Interviewer: Which surface of the target does this minibinder cover?

Designer: It lies across a sheet of strands and the adjoining loops and helices of Giardia intestinalis RPABC3, a subunit shared by RNA polymerases I, II and III.

Interviewer: Here is the target: MSLYSSRFSIASFDPECVKYYDNIGRVLLESTDDPDVFLTLDYNLELYPKLNKNARSLEVQILSSISYQDFNVSADSPNYDPKLSEILHDAYPDLDYAMHGTVFEFRAVGDKVDMFISFGGLIAKLQAPAFRLERFKFGMKLYLLCCNTM

And here is the 73-residue starting binder: MKLLSTYYETGYVINLNTGDILEFEFKLELYEEDGKLYSKRKSIKGLLIKDGKTYPVYSTDDEYIEYIYDIEN

Folding the sequences together gives this model.
Amino acid sequence: MSLYSSRFSIASFDPECVKYYDNIGRVLLESTDDPDVFLTLDYNLELYPKLNKNARSLEVQILSSISYQDFNVSADSPNYDPKLSEILHDAYPDLDYAMHGTVFEFRAVGDKVDMFISFGGLIAKLQAPAFRLERFKFGMKLYLLCCNTM
Amino acid sequence: MKLLSTYYETGYVINLNTGDILEFEFKLELYEEDGKLYSKRKSIKGLLIKDGKTYPVYSTDDEYIEYIYDIEN
Repeated sequence: MSLYSSRFSIASFDPECVKYYDNIGRVLLESTDDPDVFLTLDYNLELYPKLNKNARSLEVQILSSISYQDFNVSADSPNYDPKLSEILHDAYPDLDYAMHGTVFEFRAVGDKVDMFISFGGLIAKLQAPAFRLERFKFGMKLYLLCCNTM
Repeated sequence: MKLLSTYYETGYVINLNTGDILEFEFKLELYEEDGKLYSKRKSIKGLLIKDGKTYPVYSTDDEYIEYIYDIEN
């Protein structure tokens, strides 16, 4: 079940993250579909090599479950199901990268909310007006899916 | 720094072009100082699954990742 989906333009790569951490990149993303939405995304450099300085835009999808034909995989299951990669490839044939993680914090920032997701310490911050984040809850497990759309 | 929270979590990362998978379990600590959010993580367990083989991947007890977000606007 899709909780949020948007195309994002890549505003910048954070050079400070590479100085302190092996295999971790950080990219600042601005939604082109929703001008009031911003995403700061950590990612694994080794597992997402296509996300580099040549990339211009991404499609990002945040899901509570993945469905394809008769198969449904809930993000609430903490264990990796070996069939997940096959289901993802069939359901999202252009997908480049996926992460599984947990919502761990919400903070009010002016008239918006910062929602924080951890993928084993890789952190995403999704900043949006509260109405766009209504379906998310503290402790919720989810999938974050990326593909380059340049 | 003020410790705000400690979390334990599991997860995984997938390269859909190669099928490579990183599975992990982390302790995450969140700190706040001067309107900035910091995170430190300690890898408890990590497994890289690559070309059908599994490799243990973890940081030592002394490895931390500091992560800075601005939380004031």

How are its variants judged?

Designer: Every structure and outcome is computed, and none has been confirmed by experiment. Each trial mutates the binder and is compared with the baseline, the best design so far.

Interviewer: Trial 1 changes phenylalanine 24 to leucine and serine 39 to leucine. What happens?

Designer: Phe24, on the binder's second strand, rests against target Phe119 and Gly120, while Ser39, on the third, has no stable partner. Predicted affinity is higher, and the pair enters the baseline. Leu24 meets target Gly120 and Leu122, and Leu39 reaches Ile123. The added hydrophobic contact may outweigh hydrogen bonds lost by binder Glu9 and Tyr12, though neither mutation can be credited alone.

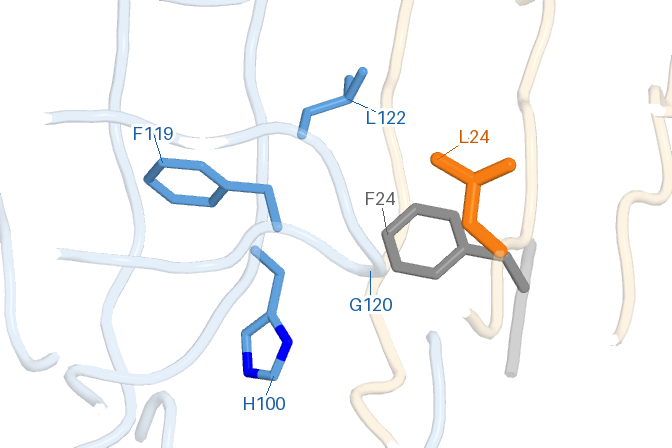
Phenylalanine 24 to leucine, with the old side chain gray, the new one orange, and target Phe119, Gly120 and Leu122 blue. Dashes in these pictures mark polar contacts in a single prediction; the text goes by what most predictions agree on, which may be fewer bonds.

Interviewer: What about trial 2, glutamate 9 to tyrosine with arginine 41 to tyrosine?

Designer: Glu9, on the first strand, touches target Ser118. Arg41, on the third, contacts target Tyr21, Ile123 and the Gly121 backbone, and forms a salt bridge with Asp42 near the positive Arg26. Predicted affinity is about the same, so the baseline stays. Tyr9 lies against target Thr102 and Phe104, and Tyr41 keeps only Ile123. New packing and relief from repulsion may offset the lost polar bonds.

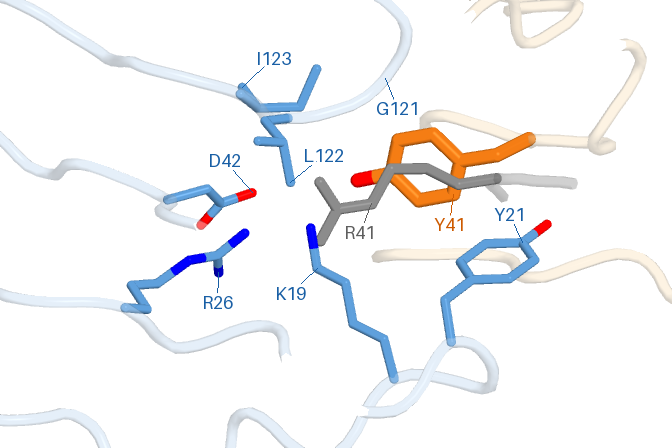
Arginine 41 to tyrosine, beside target Tyr21, Arg26, Asp42 and Ile123.

Interviewer: Trial 3 pairs glutamate 9 to tyrosine with tyrosine 64 to glutamate.

Designer: Glu9 again starts at target Ser118, and the loop residue Tyr64 leans on target Tyr20 and Tyr21. Predicted binding hardly moves, and neither mutation is kept. Tyr9 adds target Thr102 and Phe104 while Glu64 loses both tyrosines, so the two effects may cancel.

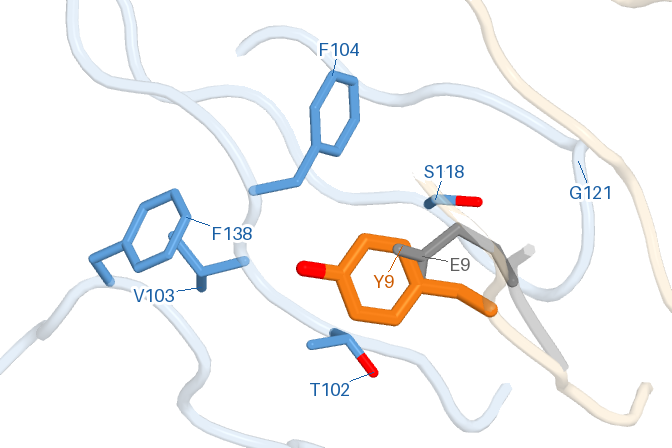
Glutamate 9 to tyrosine, near target Thr102, Phe104 and Ser118.

Interviewer: How does trial 4 fare, with tyrosine 12 to phenylalanine and leucine 37 to glutamate?

Designer: Tyr12, on the first strand, sits among target Tyr80, Leu84 and His100. Leu37, on the third, grazes target Arg107. Predicted affinity is essentially level, leaving the baseline alone. Phe12 retains those partners and adds target Asn79 and Tyr143, suggesting the hydroxyl is dispensable. Glu37 forms a salt bridge with Arg107, perhaps offset by repulsion from target Glu105.

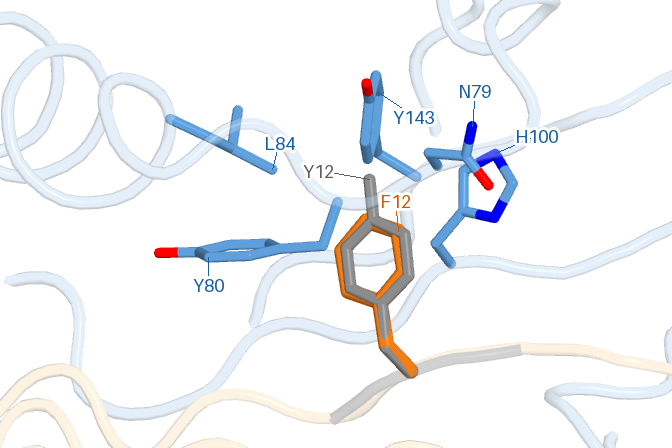
Tyrosine 12 to phenylalanine, among target Tyr80, Leu84, His100 and Tyr143.

Interviewer: Trial 5 is tyrosine 69 to serine. Where does that sit?

Designer: On the fifth strand, where Tyr69 touches target Arg107 and Val109 and hydrogen-bonds to the Ala108 backbone. The mutation is predicted to boost binding and is carried forward. Ser69 hydrogen-bonds to target Asp114 and touches Phe116. The backbone of binder Ile68 also gains a bond to target Lys125, so the smaller side chain probably lets this strand settle more snugly.

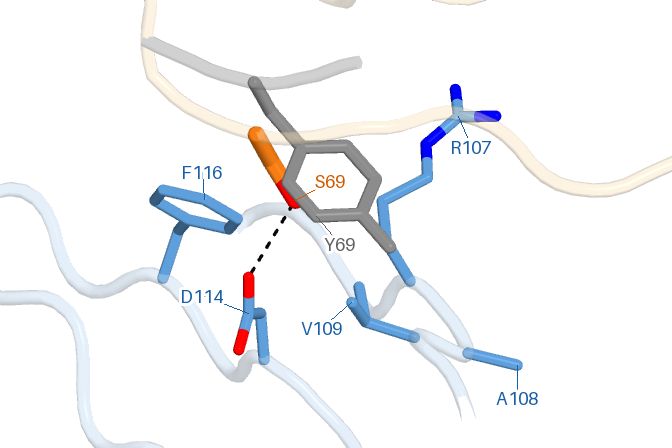
Tyrosine 69 to serine, with target Arg107, Val109, Asp114 and Phe116.

Interviewer: And trial 6, isoleucine 21 to threonine with phenylalanine 26 to tyrosine?

Designer: Both lie on the second strand, Ile21 against target Tyr80 and Phe26 over target Gly120 and Gly121. Predicted affinity is little changed, and the baseline holds. Those contacts persist, and Thr21 adds a hydrogen bond to Tyr80, which may merely replace one with water.

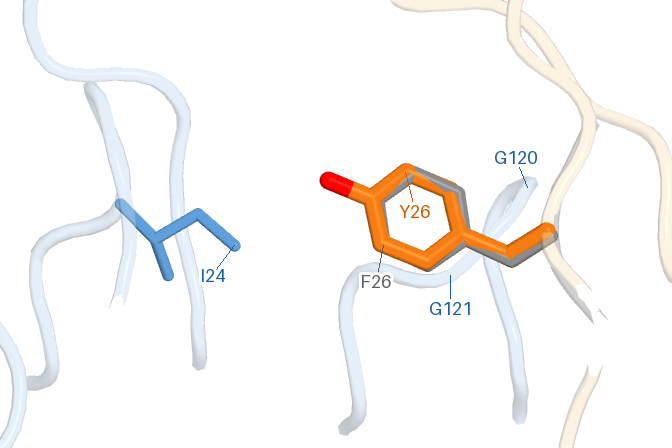
Phenylalanine 26 to tyrosine, by target Ile24, Gly120 and Gly121.

Interviewer: Trial 7 takes valine 13 to phenylalanine and isoleucine 68 to valine.

Designer: Val13, on the first strand, nestles among target Leu47, Tyr97 and Met99, and Ile68 contacts target Phe116 and Lys125. Predicted affinity is lower, so both mutations are dropped. Val68 keeps its partners, but Phe13 trades Leu47 and Tyr97 for target Phe119 and Leu122. The ring may be too large for the valine's niche, although that mutation is not isolated.

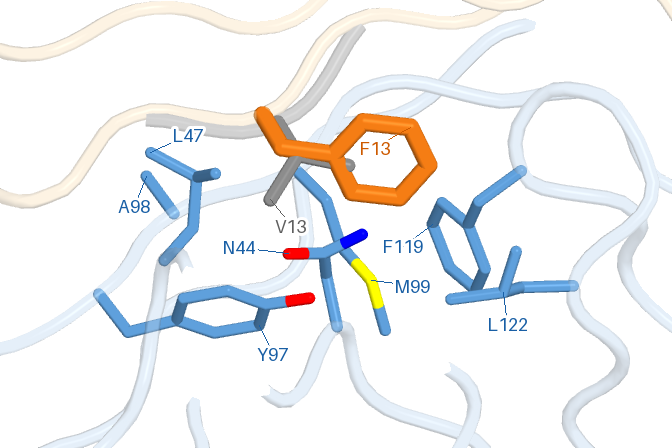
Valine 13 to phenylalanine, among target Leu47, Tyr97, Met99, Phe119 and Leu122.

Interviewer: What comes of asparagine 15 to methionine and glutamate 72 to methionine in trial 8?

Designer: Both original side chains hydrogen-bond to the target's backbone, Asn15 from the first strand to Leu47, and Glu72 from the binder's tail to Gly110. The pair is predicted to diminish binding and is set aside. The methionines keep some packing but neither bond, and binder Leu16 loses its backbone pairing with target Asp96. Losing these polar anchors is a plausible cause.

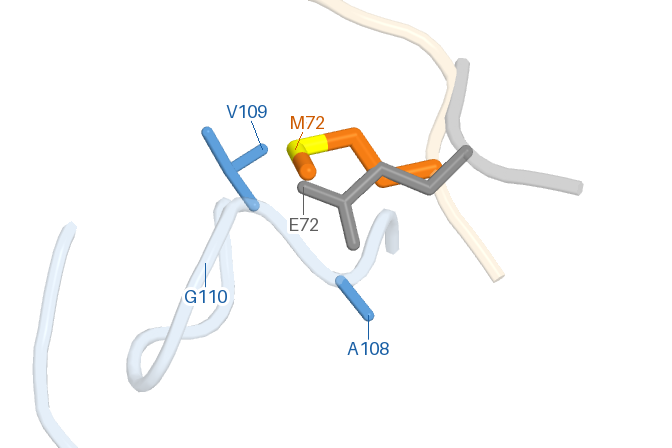
Glutamate 72 to methionine, alongside target Ala108, Val109 and Gly110.

Interviewer: Trial 9 changes aspartate 62 to serine.

Designer: Asp62 occupies a loop with no lasting hold on the target. Predicted affinity stays about where it is, as does the baseline. Ser62 only brushes target Tyr20, probably too lightly to matter.

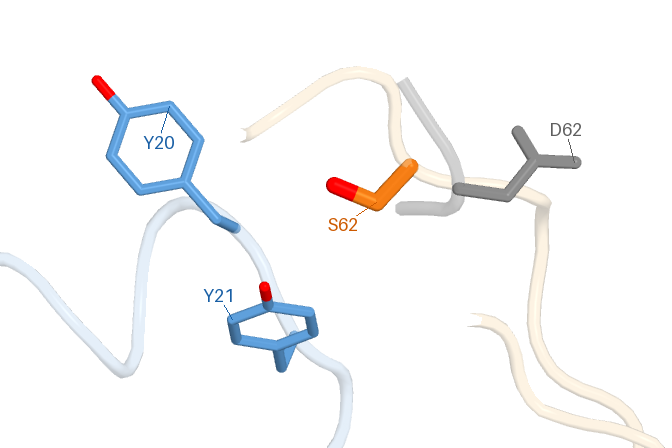
Aspartate 62 to serine, near target Tyr20 and Tyr21.

Interviewer: What of trial 10, tyrosine 58 to methionine and serine 59 to lysine?

Designer: These loop residues both skim target Asp22. There is no appreciable change in predicted binding, and neither mutation is retained. Met58 now rests on target Ile24 and Lys59 on Asp22, but contacts from a possibly flexible loop may be worth little.

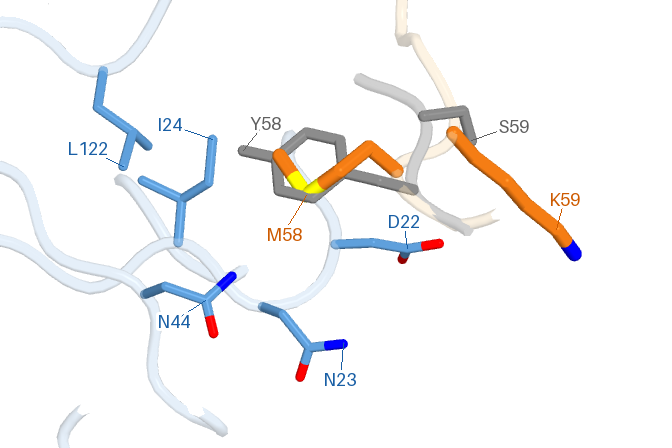
Tyrosine 58 to methionine and serine 59 to lysine, with target Asp22 and Ile24.

Interviewer: Trial 11 combines glutamate 9 to glutamine with leucine 24 to methionine.

Designer: In this baseline Glu9 hydrogen-bonds to target Thr102 and touches Ser118, while Leu24 covers target Gly120 and Leu122. Predicted affinity is comparable, so nothing is adopted. Gln9 keeps only Ser118, and Met24 matches the leucine's contacts. Neither the charge nor the hydrogen bond of Glu9 seems essential.

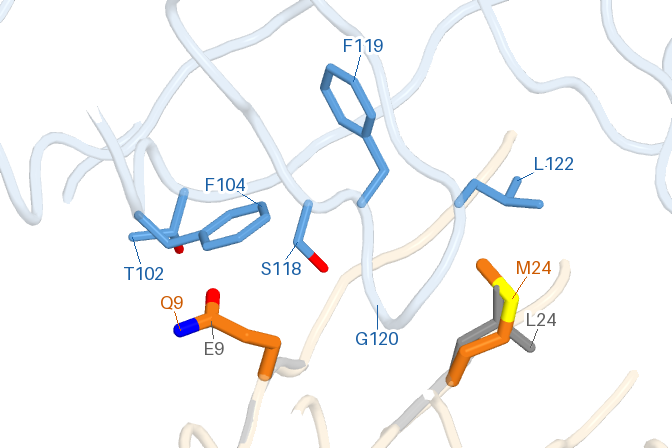
Glutamate 9 to glutamine and leucine 24 to methionine, near target Thr102, Ser118, Gly120 and Leu122.

Interviewer: And leucine 24 to phenylalanine with tyrosine 58 to glutamate, in trial 12?

Designer: Leu24 starts on target Gly120 and Leu122, with Tyr58 at the edge of target Asp22. Here predicted affinity is lower, and the baseline stands. Phe24 adds target Phe119, binder Leu22 shifts from target Asn44 to Leu47, and Glu58 finds no partner. The ring may crowd its neighbors, or Asp22 may repel the glutamate; the contacts do not settle which.

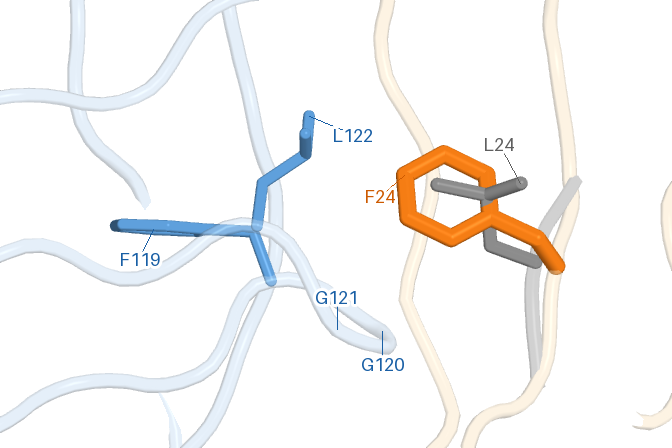
Leucine 24 to phenylalanine, against target Phe119, Gly120 and Leu122.

Interviewer: Trial 13 is tyrosine 64 to phenylalanine.

Designer: Tyr64 lies against target Tyr20 and Tyr21. Predicted binding is much the same, and the tyrosine stays. Phe64 touches both rings too, so this contact apparently needs no hydroxyl.

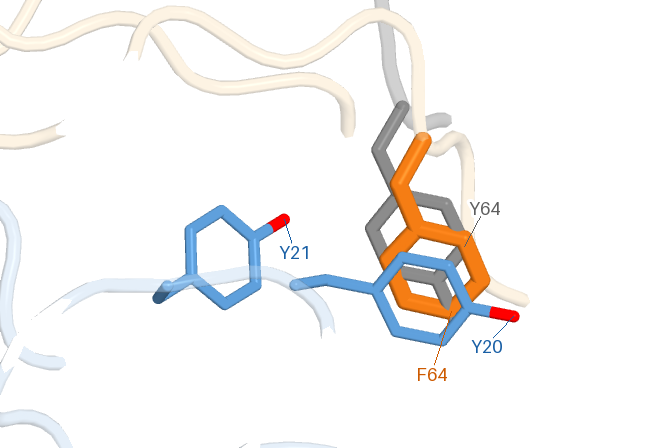
Tyrosine 64 to phenylalanine, beside target Tyr20 and Tyr21.

Interviewer: What does isoleucine 14 to valine do in trial 14?

Designer: Ile14, on the first strand, touches target Tyr80 and Leu84 and pairs its backbone with that of Ala98. Predicted affinity barely shifts, and the baseline is unchanged. Val14 loses the side-chain contacts but keeps the backbone bond, which may be what counts here.

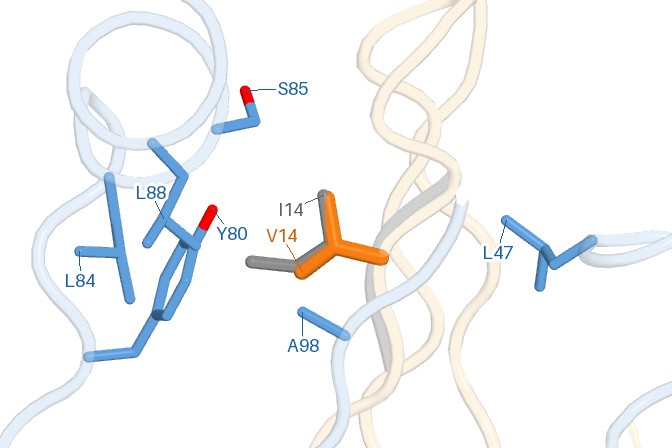
Isoleucine 14 to valine, with target Tyr80, Leu84 and Ala98.

Interviewer: Trial 15 brings tyrosine 58 to glutamate and glutamate 66 to glycine.

Designer: Tyr58 just reaches target Asp22. Glu66, on the fifth strand, hydrogen-bonds to target Tyr21 and forms a salt bridge with Arg26. Together the mutations are predicted to diminish binding, so they are discarded. Neither new residue holds the target, and binder Leu28 loses target Phe104 and Ile123. The missing salt bridge, glycine's flexibility or the new charge of Glu58 could each contribute.

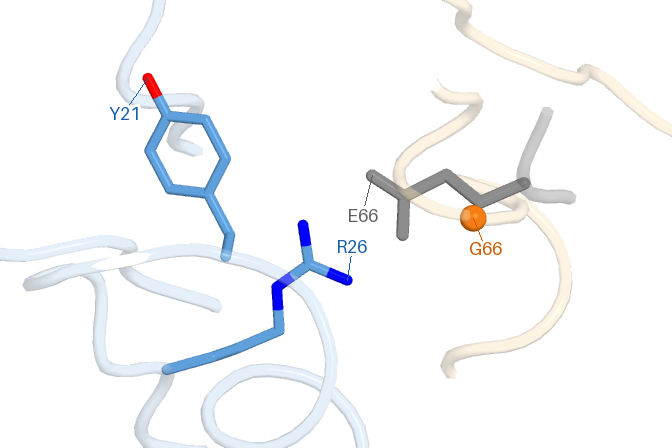
Glutamate 66 to glycine, by target Tyr21 and Arg26.

Interviewer: How about trial 16, phenylalanine 26 to alanine and serine 43 to phenylalanine?

Designer: Phe26 covers target Gly120 and Gly121, while Ser43, on the third strand, makes no consistent contact. With this pair predicted affinity is higher, giving a new baseline. Ala26 scarcely reaches the glycines, and Phe43 fits against target Tyr21, Ile24 and Gly121. Removing one ring may make room for another that buries more hydrophobic surface, though neither mutation is tested alone.

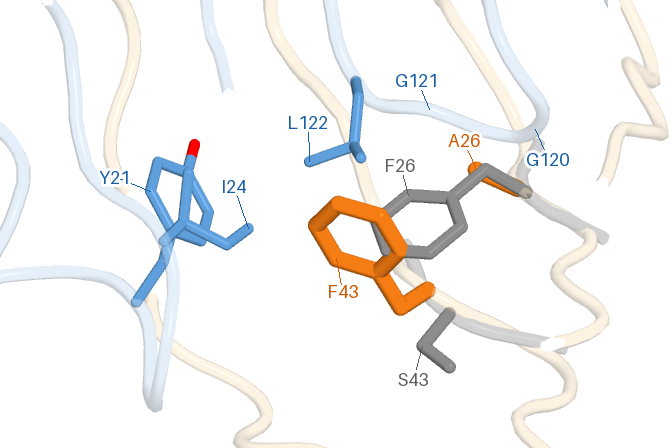
Phenylalanine 26 to alanine and serine 43 to phenylalanine, with target Tyr21, Ile24, Gly120 and Gly121.

Interviewer: Trial 17 changes leucine 30 to phenylalanine and glutamate 66 to lysine.

Designer: Leu30, on the second strand, touches target Phe104 and Glu105, and Glu66 pairs with target Arg26. Predicted affinity is lower, and neither is kept. Phe30 adds target Phe116. Lys66 forms a salt bridge with target Asp14 but puts a positive charge beside Arg26, and binder Phe43 loses target Tyr21. Repulsion is a likely factor, though the bulkier Phe30 may share the blame.

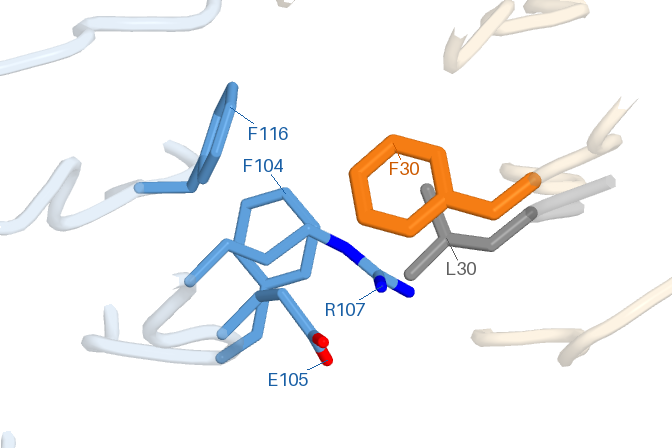
Leucine 30 to phenylalanine, near target Phe104, Glu105 and Phe116.

Interviewer: And leucine 24 to glutamine, in trial 18?

Designer: Leu24 still sits on target Gly120 and Leu122. Predicted affinity is roughly equal, so leucine remains. Gln24 keeps only Gly120, while binder Glu9 regains a hydrogen bond to target Thr102. The site appears to tolerate a polar side chain of similar size.

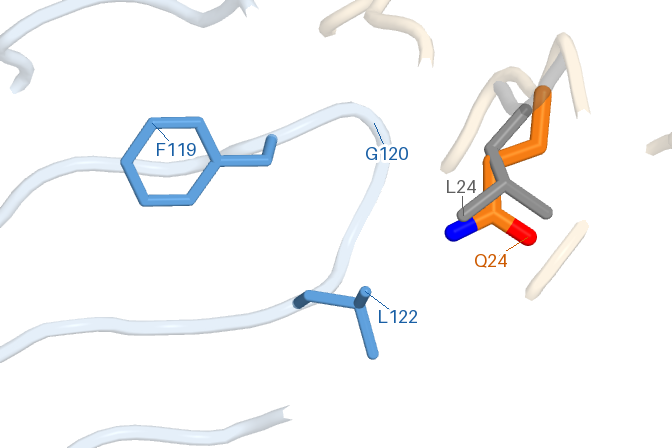
Leucine 24 to glutamine, beside target Phe119, Gly120 and Leu122.

Interviewer: Which design comes out best overall?

Designer: The one from trial 16, whose predicted affinity is far higher than the start's and whose interface is modelled with confidence. It carries phenylalanine 24 to leucine, phenylalanine 26 to alanine, serine 39 to leucine, serine 43 to phenylalanine and tyrosine 69 to serine.

Its sequence is: MKLLSTYYETGYVINLNTGDILELEAKLELYEEDGKLYLKRKFIKGLLIKDGKTYPVYSTDDEYIEYISDIEN

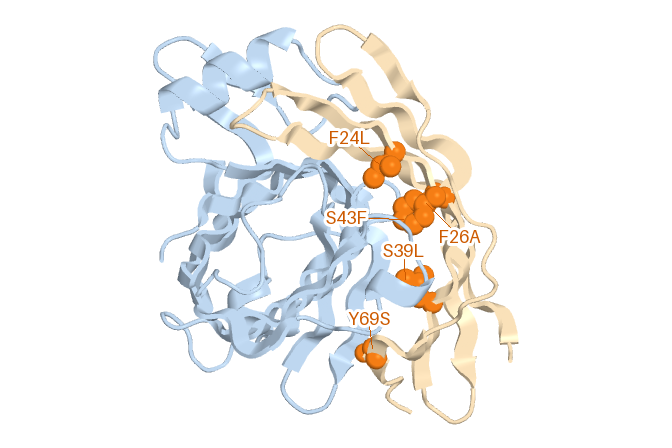
The whole final complex, with the target pale blue, the binder pale orange and side chains that differ from the start as orange spheres.

Interviewer: So what does this target want from a binder?

Designer: The predictions favor a first strand and adjoining loop whose backbone, at binder positions 12, 14 and 16, pairs with target His100, Ala98 and Asp96. That stretch suits an aromatic ring at 12, a compact hydrophobic residue at 13 and a hydrogen-bonding one at 15. Around target Gly120 to Ile123, they favor a medium-sized side chain at binder 24, leucine at 39, and a small residue at 26 combined with a ring at 43 that reaches target Tyr21 and Ile24. On the fifth strand, they favor an acid at 66 facing target Arg26 and a small polar residue at 69 facing target Asp114.

The warnings are less certain, since all come from paired mutations. In the binder, the predictions lean against phenylalanine at 13, 24 or 30, glutamate at 58, glycine or lysine at 66, and giving up the hydrogen bonds that Asn15 and Glu72 make to the target's backbone.